# Shaping a minibinder against Porphyromonas TonB

The site considered here, on the energy transducer TonB from Porphyromonas, posed a mixed chemical problem. Nonpolar side chains lay close to charged ones across helices, strands and loops. A partner for such a surface has to cover the nonpolar parts while compensating any polar group that it takes away from water.

The target sequence, possibly a single domain of the protein, was: MKKALFLGLGLCLLALPGLSPDAQGQQPSSHLQQEDQKIYEVVDTEPGFPGGMSAMMKYLAENIRYPEAAVKAGKQGRVMVSFVVEADGSISHAKVARGISADLNKEALRVVRAMPKWEPGRHQGKVVRTRYVLPVVYRLK

The starting minibinder, 63 residues long, was: MKIIVSEEEMEEMLEFFREFWDEFEEDYKENGGKPRPPIFVFVYPDGRVILEAFWDFFKKLLQ

The predicted pose of the binder on its target:
Amino acid sequence: MKKALFLGLGLCLLALPGLSPDAQGQQPSSHLQQEDQKIYEVVDTEPGFPGGMSAMMKYLAENIRYPEAAVKAGKQGRVMVSFVVEADGSISHAKVARGISADLNKEALRVVRAMPKWEPGRHQGKVVRTRYVLPVVYRLK
Amino acid sequence: MKIIVSEEEMEEMLEFFREFWDEFEEDYKENGGKPRPPIFVFVYPDGRVILEAFWDFFKKLLQ
Repeated sequence: MKKALFLGLGLCLLALPGLSPDAQGQQPSSHLQQEDQKIYEVVDTEPGFPGGMSAMMKYLAENIRYPEAAVKAGKQGRVMVSFVVEADGSISHAKVARGISADLNKEALRVVRAMPKWEPGRHQGKVVRTRYVLPVVYRLK
Repeated sequence: MKIIVSEEEMEEMLEFFREFWDEFEEDYKENGGKPRPPIFVFVYPDGRVILEAFWDFFKKLLQ
């Protein structure tokens, strides 16, 4: 009665309504996975763009643009993009925590969502899910 | 990392940093009240993109 048997399905855990799925499902072994789901705000080693700052600069220089309509309208300032670097390095939960305008916000989000996988954060010897905030500062001059 | 060379550009960066610092500080408090060293991405209409680590940028402003 190895672990696989527990996922047998027809049990009272499977009686939890509101979950779809694979019926063996996404049951709430949630307390067993709480640390895996935790998103760290402060870590011993911050997550990082693959290849470091020079690679990140190249990616951004090739991909981010100051929207022309925003330039013409004289819009400038900072867009704070918040996202999670997952344990596998993927980017999730990208959102604008502080914005300026729809066009500036959209461009910052687009570029973040298109990033390659990052090197994940580490805390107390473990790879962890880490929140990262990227300030994108649009300046006219 | 490139350095902004003119005193005029430095003063503009300082003023911009002050405005950013206030909003950034609010986000830090909401996210646990501890400072983090973000990388700033500066984007210009002529296509320049400049990256600065927060601590390196801050040290330059204090010199």

Each design was made from the best one so far, called the parent, and compared with it. All structures and outcomes were a model's predictions, not laboratory measurements.

## 1. V to F at position 43

Changing V to F at position 43, in the binder's first strand, was predicted to be harmful. The mutation replaced a small branched side chain with a bulky ring, but the model could not place either version reliably on the target, so no contact explained the result. The starting design remained the parent.

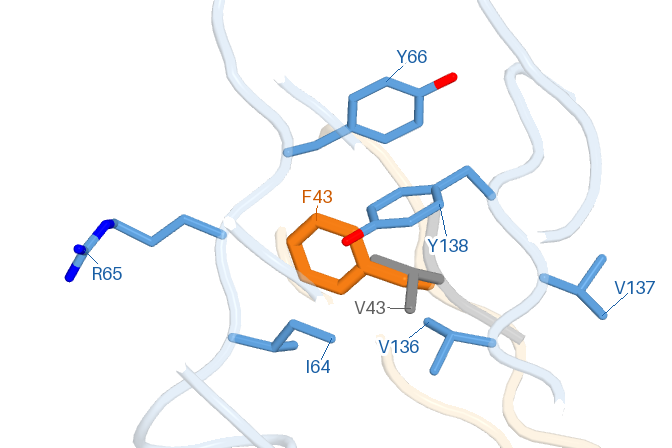
V to F at binder position 43, with the old side chain in gray, the new one in orange, and target residues including I64, Y66 and Y138 in blue. In every panel, a dashed line is a polar contact in that particular model; only those that persist from model to model count as bonds in the text.

## 2. E to N at position 12

Changing E to N at position 12, in the first helix, was predicted to be harmless but brought no benefit. With or without this negative charge, the binder had no well-defined position on the target. The mutation was not kept.

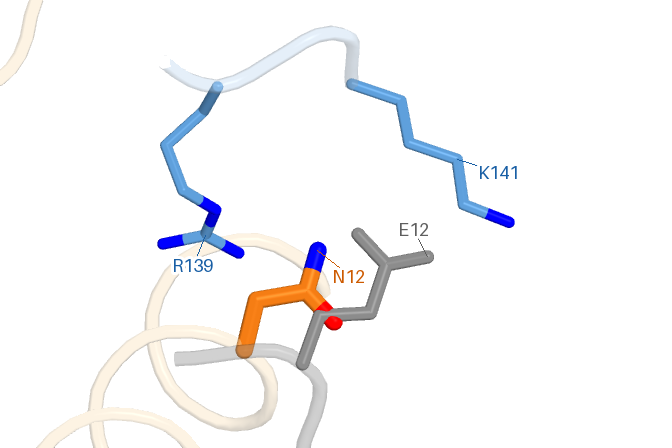
E to N at binder position 12, with target R139 and K141.

## 3. F to E at position 16

With F to E at position 16, also in the first helix, the design was more likely to bind, by the model. Where the parent's placement had been uncertain, this binder settled into a defined arrangement, with E16 lying against target R78 and forming a salt bridge to it.

An arginine offers both a hydrocarbon stem and a positive tip, and glutamate can meet both. That pairing plausibly helped to locate the helix. This design became the parent.

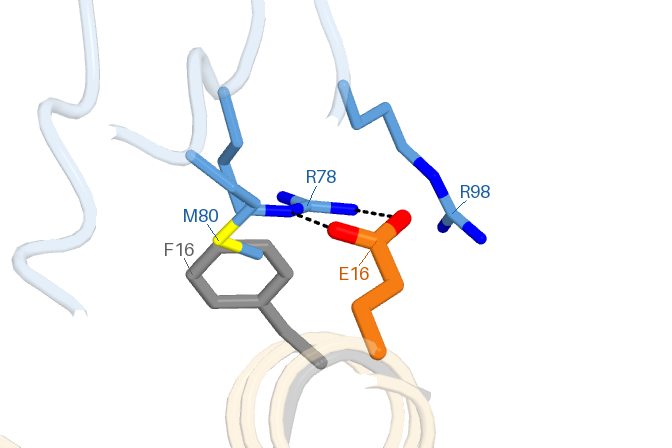
F to E at binder position 16, with the old binder overlaid on the new pose and target R78, M80 and R98 shown.

## 4. I to Y at position 39

Changing I to Y at position 39, in the loop before the first strand, was predicted to destabilize the complex. Both side chains touched target M53. Elsewhere, binder E16 and E23 gained salt bridges to target R139 and R78, respectively, and binder V49 met target I64. These gains did not explain the decline, and they showed that added contacts need not mean a better design. I39 stayed.

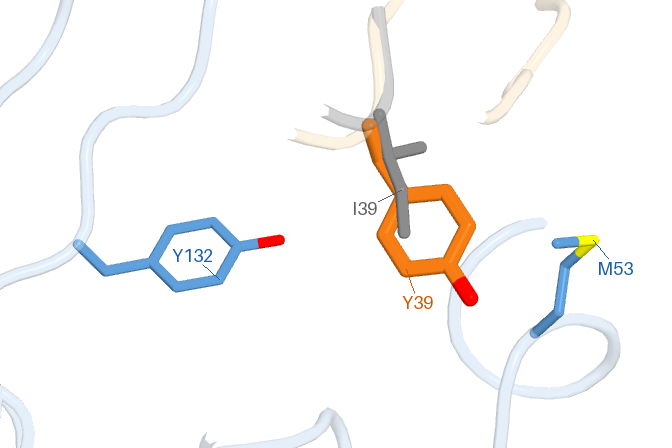
I to Y at binder position 39, with target M53 and Y132.

## 5. E to D at position 9, D to E at position 22, A to R at position 53

This design combined E to D at position 9, D to E at position 22 and A to R at position 53, and it was predicted to bind better. In the helix, E9 had only grazed target R139 and the shorter D9 made no lasting contact, while position 22 had no regular partner before or after. In the loop, R53 formed a salt bridge with target E46, where alanine had held nothing.

The binder also shifted, bringing its E16 against target V137 and its E23 into salt bridges with target R78 and R98. Better charge pairing was a reasonable explanation, although no single mutation could be credited. All three passed into the new parent.

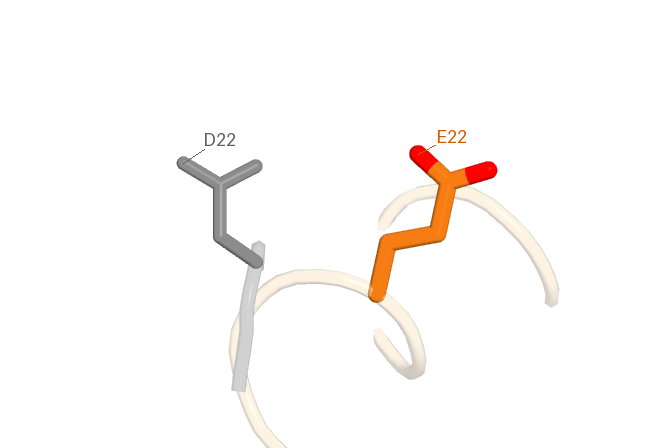
D to E at binder position 22, with the old binder overlaid on the new pose and no target residue near enough to draw.

## 6. F to L at position 20

With F to L at position 20, in the first helix, the design was predicted to bind far worse. The phenyl ring had rested on target M80, whereas leucine touched target R78 and P135. Binder E19 gained a salt bridge to R78, but binder E16 lost its own, along with its contact with target V137, and binder K34 left target V42. Nonpolar character alone was apparently not enough here, and F20 was retained.

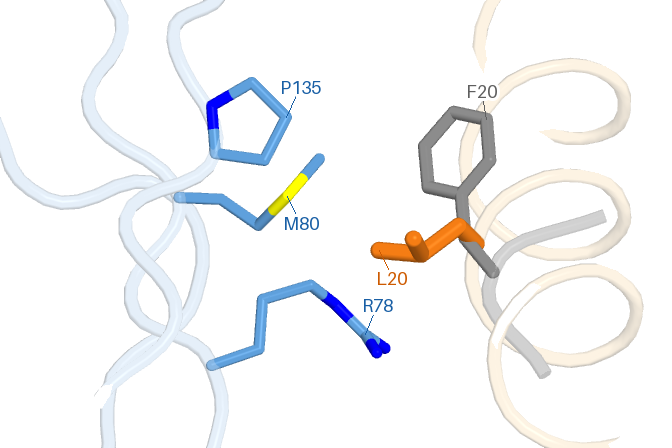
F to L at binder position 20, with target R78, M80 and P135.

## 7. F to M at position 20

Changing F to M at position 20 was predicted to be harmful. Methionine lay against target R78 and V137 instead of M80, and binder K34 again lost target V42. A flexible chain may have been a poor substitute for the broad, rigid face of a ring. The parent was unchanged.

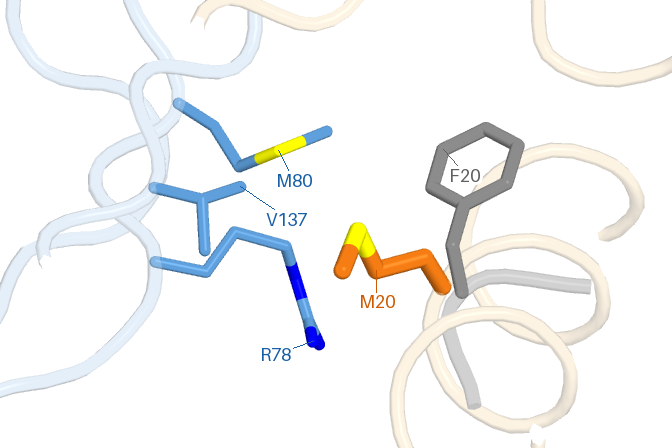
F to M at binder position 20, with target R78, M80 and V137.

## 8. F to E at position 20

With F to E at position 20, the design was less likely to bind, by the model. Glutamate traded the contact with target M80 for a salt bridge to target R98, while binder E16 lost target V137 and binder V49 lost target I64. The substitution that had helped one helical turn away was therefore rejected here, perhaps because another charge pair could not repay the lost nonpolar packing.

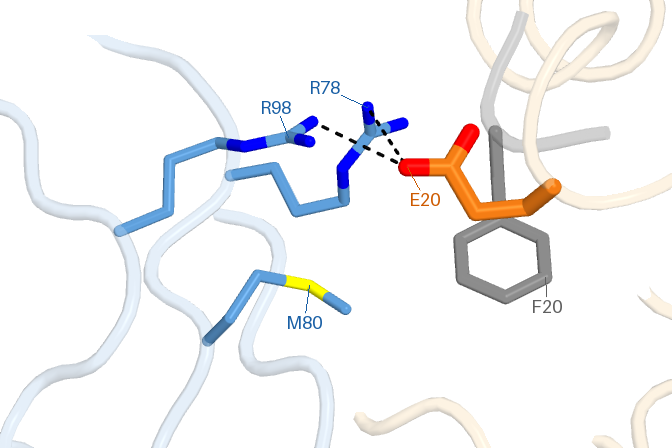
F to E at binder position 20, with target R78, M80 and R98.

## 9. I to F at position 39

Changing I to F at position 39 was predicted to destabilize the complex severely. The ring reached target M56 as well as M53, which isoleucine had already touched. However, the binder moved, separating its E16 from target V137 and its L51 from target L60. Making room for a ring seemed to come at the expense of packing elsewhere, and I39 was kept.

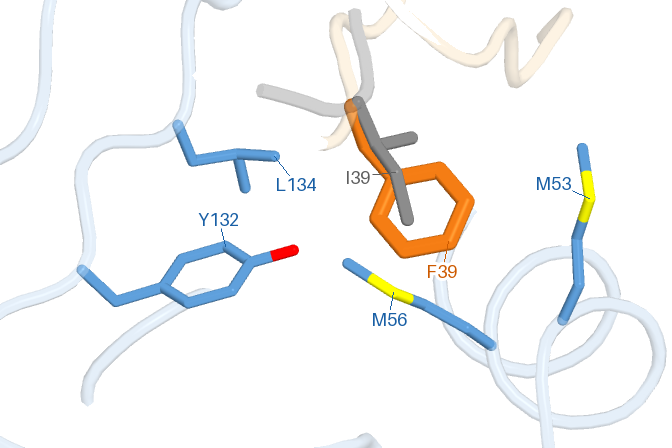
I to F at binder position 39, with target M53, M56, Y132 and L134.

## 10. E to D at position 23

With E to D at position 23, in the first helix, the design was predicted to bind about as well as the parent. Glutamate had bridged to both target R78 and R98, and the shorter aspartate kept only R98. This suggested that the link from this position to R78 was dispensable. With nothing gained, E23 remained.

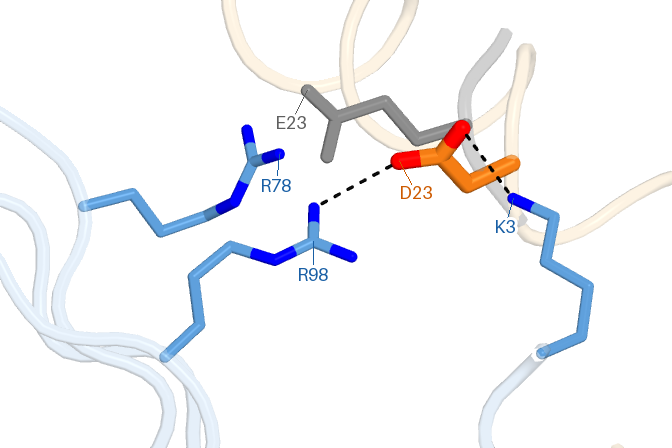
E to D at binder position 23, with target K3, R78 and R98.

## 11. E to R at position 16, F to Y at position 20, V to F at position 49

Together, E to R at position 16, F to Y at position 20 and V to F at position 49 made the design much less likely to bind, by the model. In the parent, E16 had engaged target R78 and V137, F20 had touched target M80, and V49, in the second strand, had nestled against target L60, A61 and I64. The variant could no longer be placed reliably.

Repulsion from target R78, an added hydroxyl at position 20 or crowding at position 49 could each have contributed, but their effects could not be separated. None was kept.

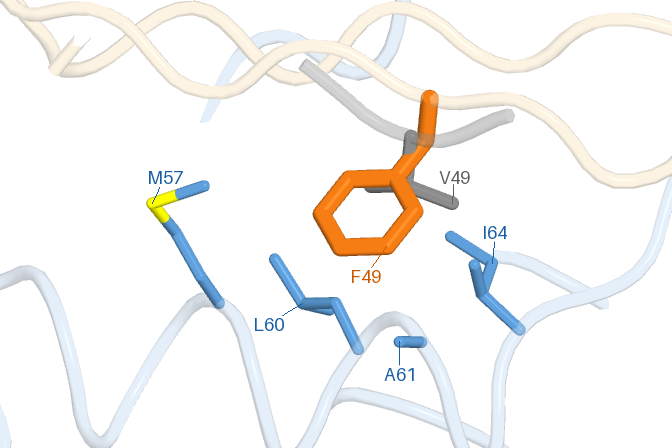
V to F at binder position 49, with target M57, L60, A61 and I64.

## 12. L to F at position 51

Changing L to F at position 51, in the second strand, was predicted to be harmful. Leucine had fitted among target M53, M56, M57 and L60, but phenylalanine retained only M57 and L60. Binder V41 also lost target V136 and binder V49 lost target L60, although binder P35 and R36 picked up target V42 and E46. The larger side chain probably kept the strands from seating closely. L51 stayed.

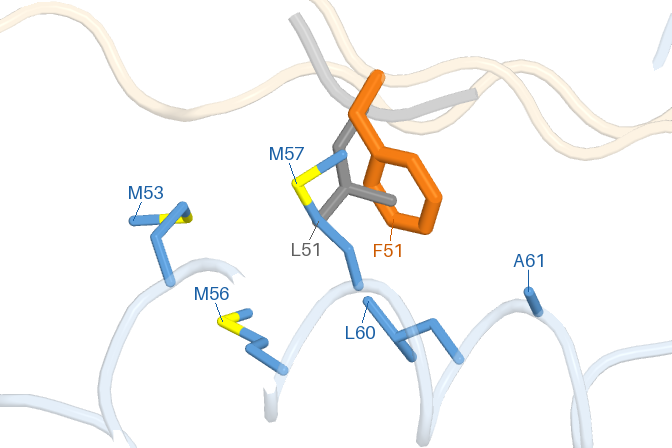
L to F at binder position 51, with target M53, M56, M57, L60 and A61.

## 13. F to H at position 20

With F to H at position 20, the design was predicted to bind much worse. Histidine gave up target M80 and only brushed target R78. The binder shifted, and its R36 came against target E46. A smaller, more polar ring apparently could not replace the phenyl group, so the parent stood.

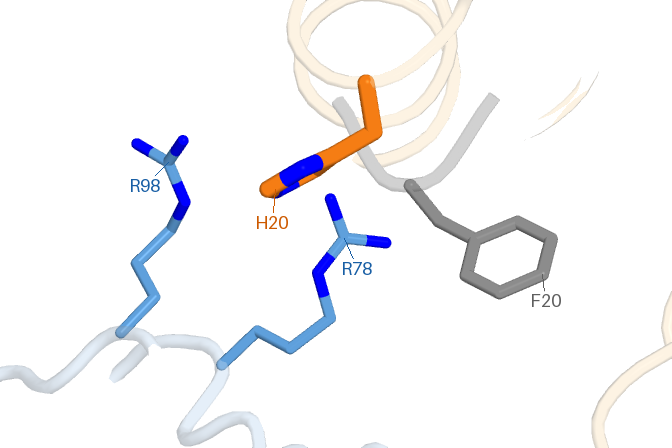
F to H at binder position 20, with the old binder overlaid on the new pose and target R78 and R98 shown.

## 14. P to S at position 45

Changing P to S at position 45, in the loop between the strands, was predicted to stabilize the complex. Serine preserved proline's contacts with target Y66, V71 and L140. It added a main-chain hydrogen bond with the backbone of target R139 and a hydrogen bond to the backbone of target K141. Binder D9 and E12 also gained salt bridges to K141, and binder R36 gained a backbone hydrogen bond to target E46.

Proline has neither a backbone NH nor a hydroxyl. Serine supplies both while staying small, which probably let the pairing with the target's strand extend further. This design became the parent.

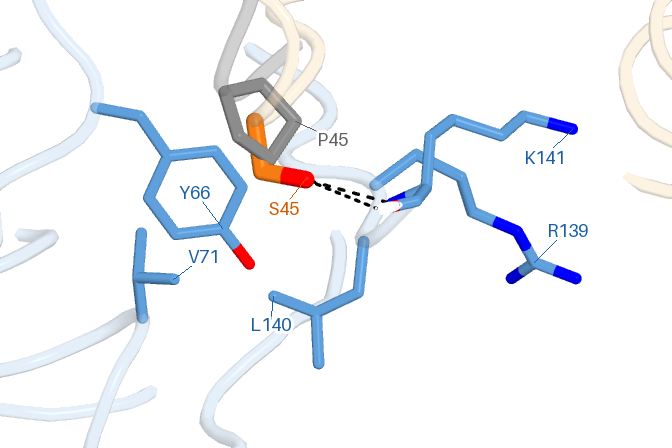
P to S at binder position 45, with target Y66, V71, R139, L140 and K141.

## 15. I to Y at position 39

In the parent carrying S45, I to Y at position 39 was predicted to be harmful. Tyrosine touched target M56 in addition to M53, and the neighboring loop contacts changed. Binder P38 moved from target P135 to Y132, and binder P37 took its place. Binder R36 lost its hydrogen bond to target E46, and binder E16 no longer lay against target R78. As before, a ring here seemed to disturb the surrounding fit, and it was dropped.

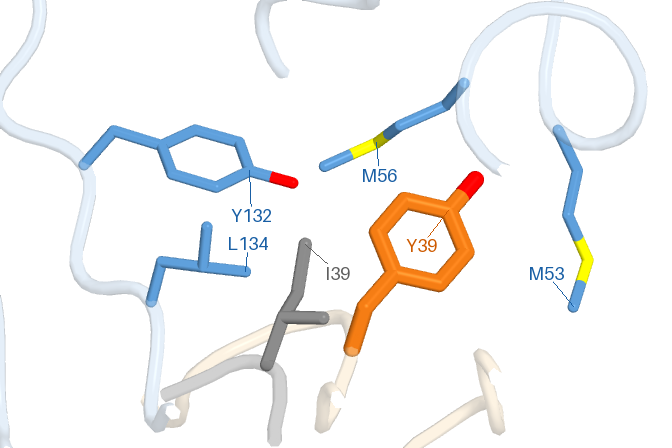
I to Y at binder position 39, with the old binder overlaid on the new pose and target M53, M56, Y132 and L134 shown.

## 16. R to H at position 36, F to D at position 42, S to I at position 45

The combination of R to H at position 36, F to D at position 42 and S to I at position 45 was predicted to be very harmful. In the parent, R36 had bonded to target E46, F42 had covered target V137, and S45 had bonded to the target backbone at R139 and K141. Afterward, the model found no convincing arrangement.

A charge beside a valine and a bulkier loop residue without a hydroxyl were both plausible liabilities, but no mutation was tested alone. All were discarded.

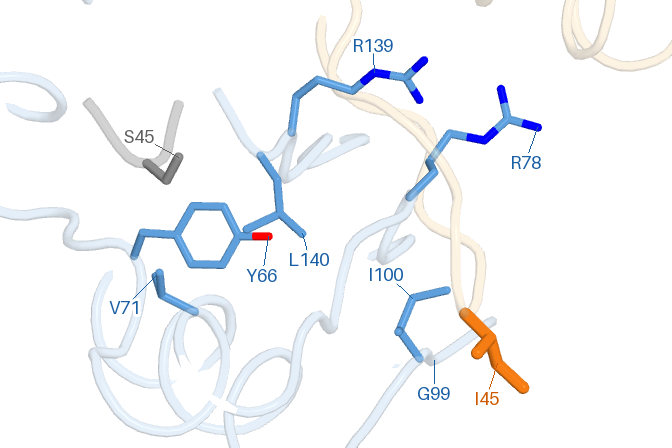
S to I at binder position 45, with the variant overlaid on the parent's pose and target residues including Y66, V71, R139 and L140.

## 17. F to M at position 20

With F to M at position 20 in the S45 parent, the design was predicted to bind worse. In this parent, F20 rested on target R78. Methionine touched both R78 and M80, but binder E16 lost its packing against R78 and binder R53 left target M53. Simply reaching M80 thus seemed to matter less than the shape of the phenyl ring. F20 was retained.

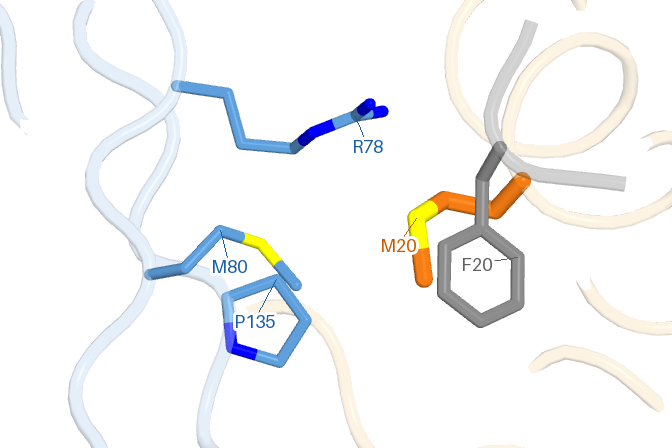
F to M at binder position 20, with target R78, M80 and P135.

## What the predictions favored

Design 14 was the best overall and was predicted to bind far better than the start. It carried D9, E16, E22, S45 and R53 as its mutations.

Its sequence was: MKIIVSEEDMEEMLEEFREFWEEFEEDYKENGGKPRPPIFVFVYSDGRVILERFWDFFKKLLQ

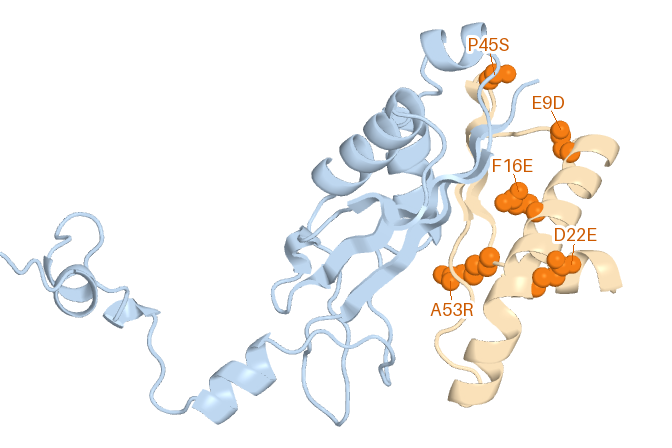
The whole final complex, with the target in pale blue, the binder in pale orange, and side chains that differ from the start as orange spheres.

The modelled interface centered on strand pairing, in which binder V41, V43 and S45 made backbone hydrogen bonds with target P135, V137 and R139. Binder F40, F42 and Y44 covered the same target residues. At position 45, the predictions favored a small side chain able to form hydrogen bonds, with serine preferred to proline.

Beside this strand, binder I39, V41, V43, V49 and L51 met a nonpolar surface that included target M53, M57, L60 and I64. Branched aliphatic side chains were favored there. Aromatic replacements were predicted to be harmful at positions 39, 43 and 51, while the ring at position 49 was tested only in combination.

Along the binder's helix, the predictions favored acids facing the target's basic residues: E16 at target R78, E23 (or D) at target R98, and D9 and E12 near target K141. Of these, E16 had the clearest support. Position 20 was the exception, where phenylalanine outperformed leucine, methionine, histidine and glutamate. Overall, the predictions favored keeping that ring amid the acids, preserving the backbone pairing, and avoiding extra bulk on the aliphatic face.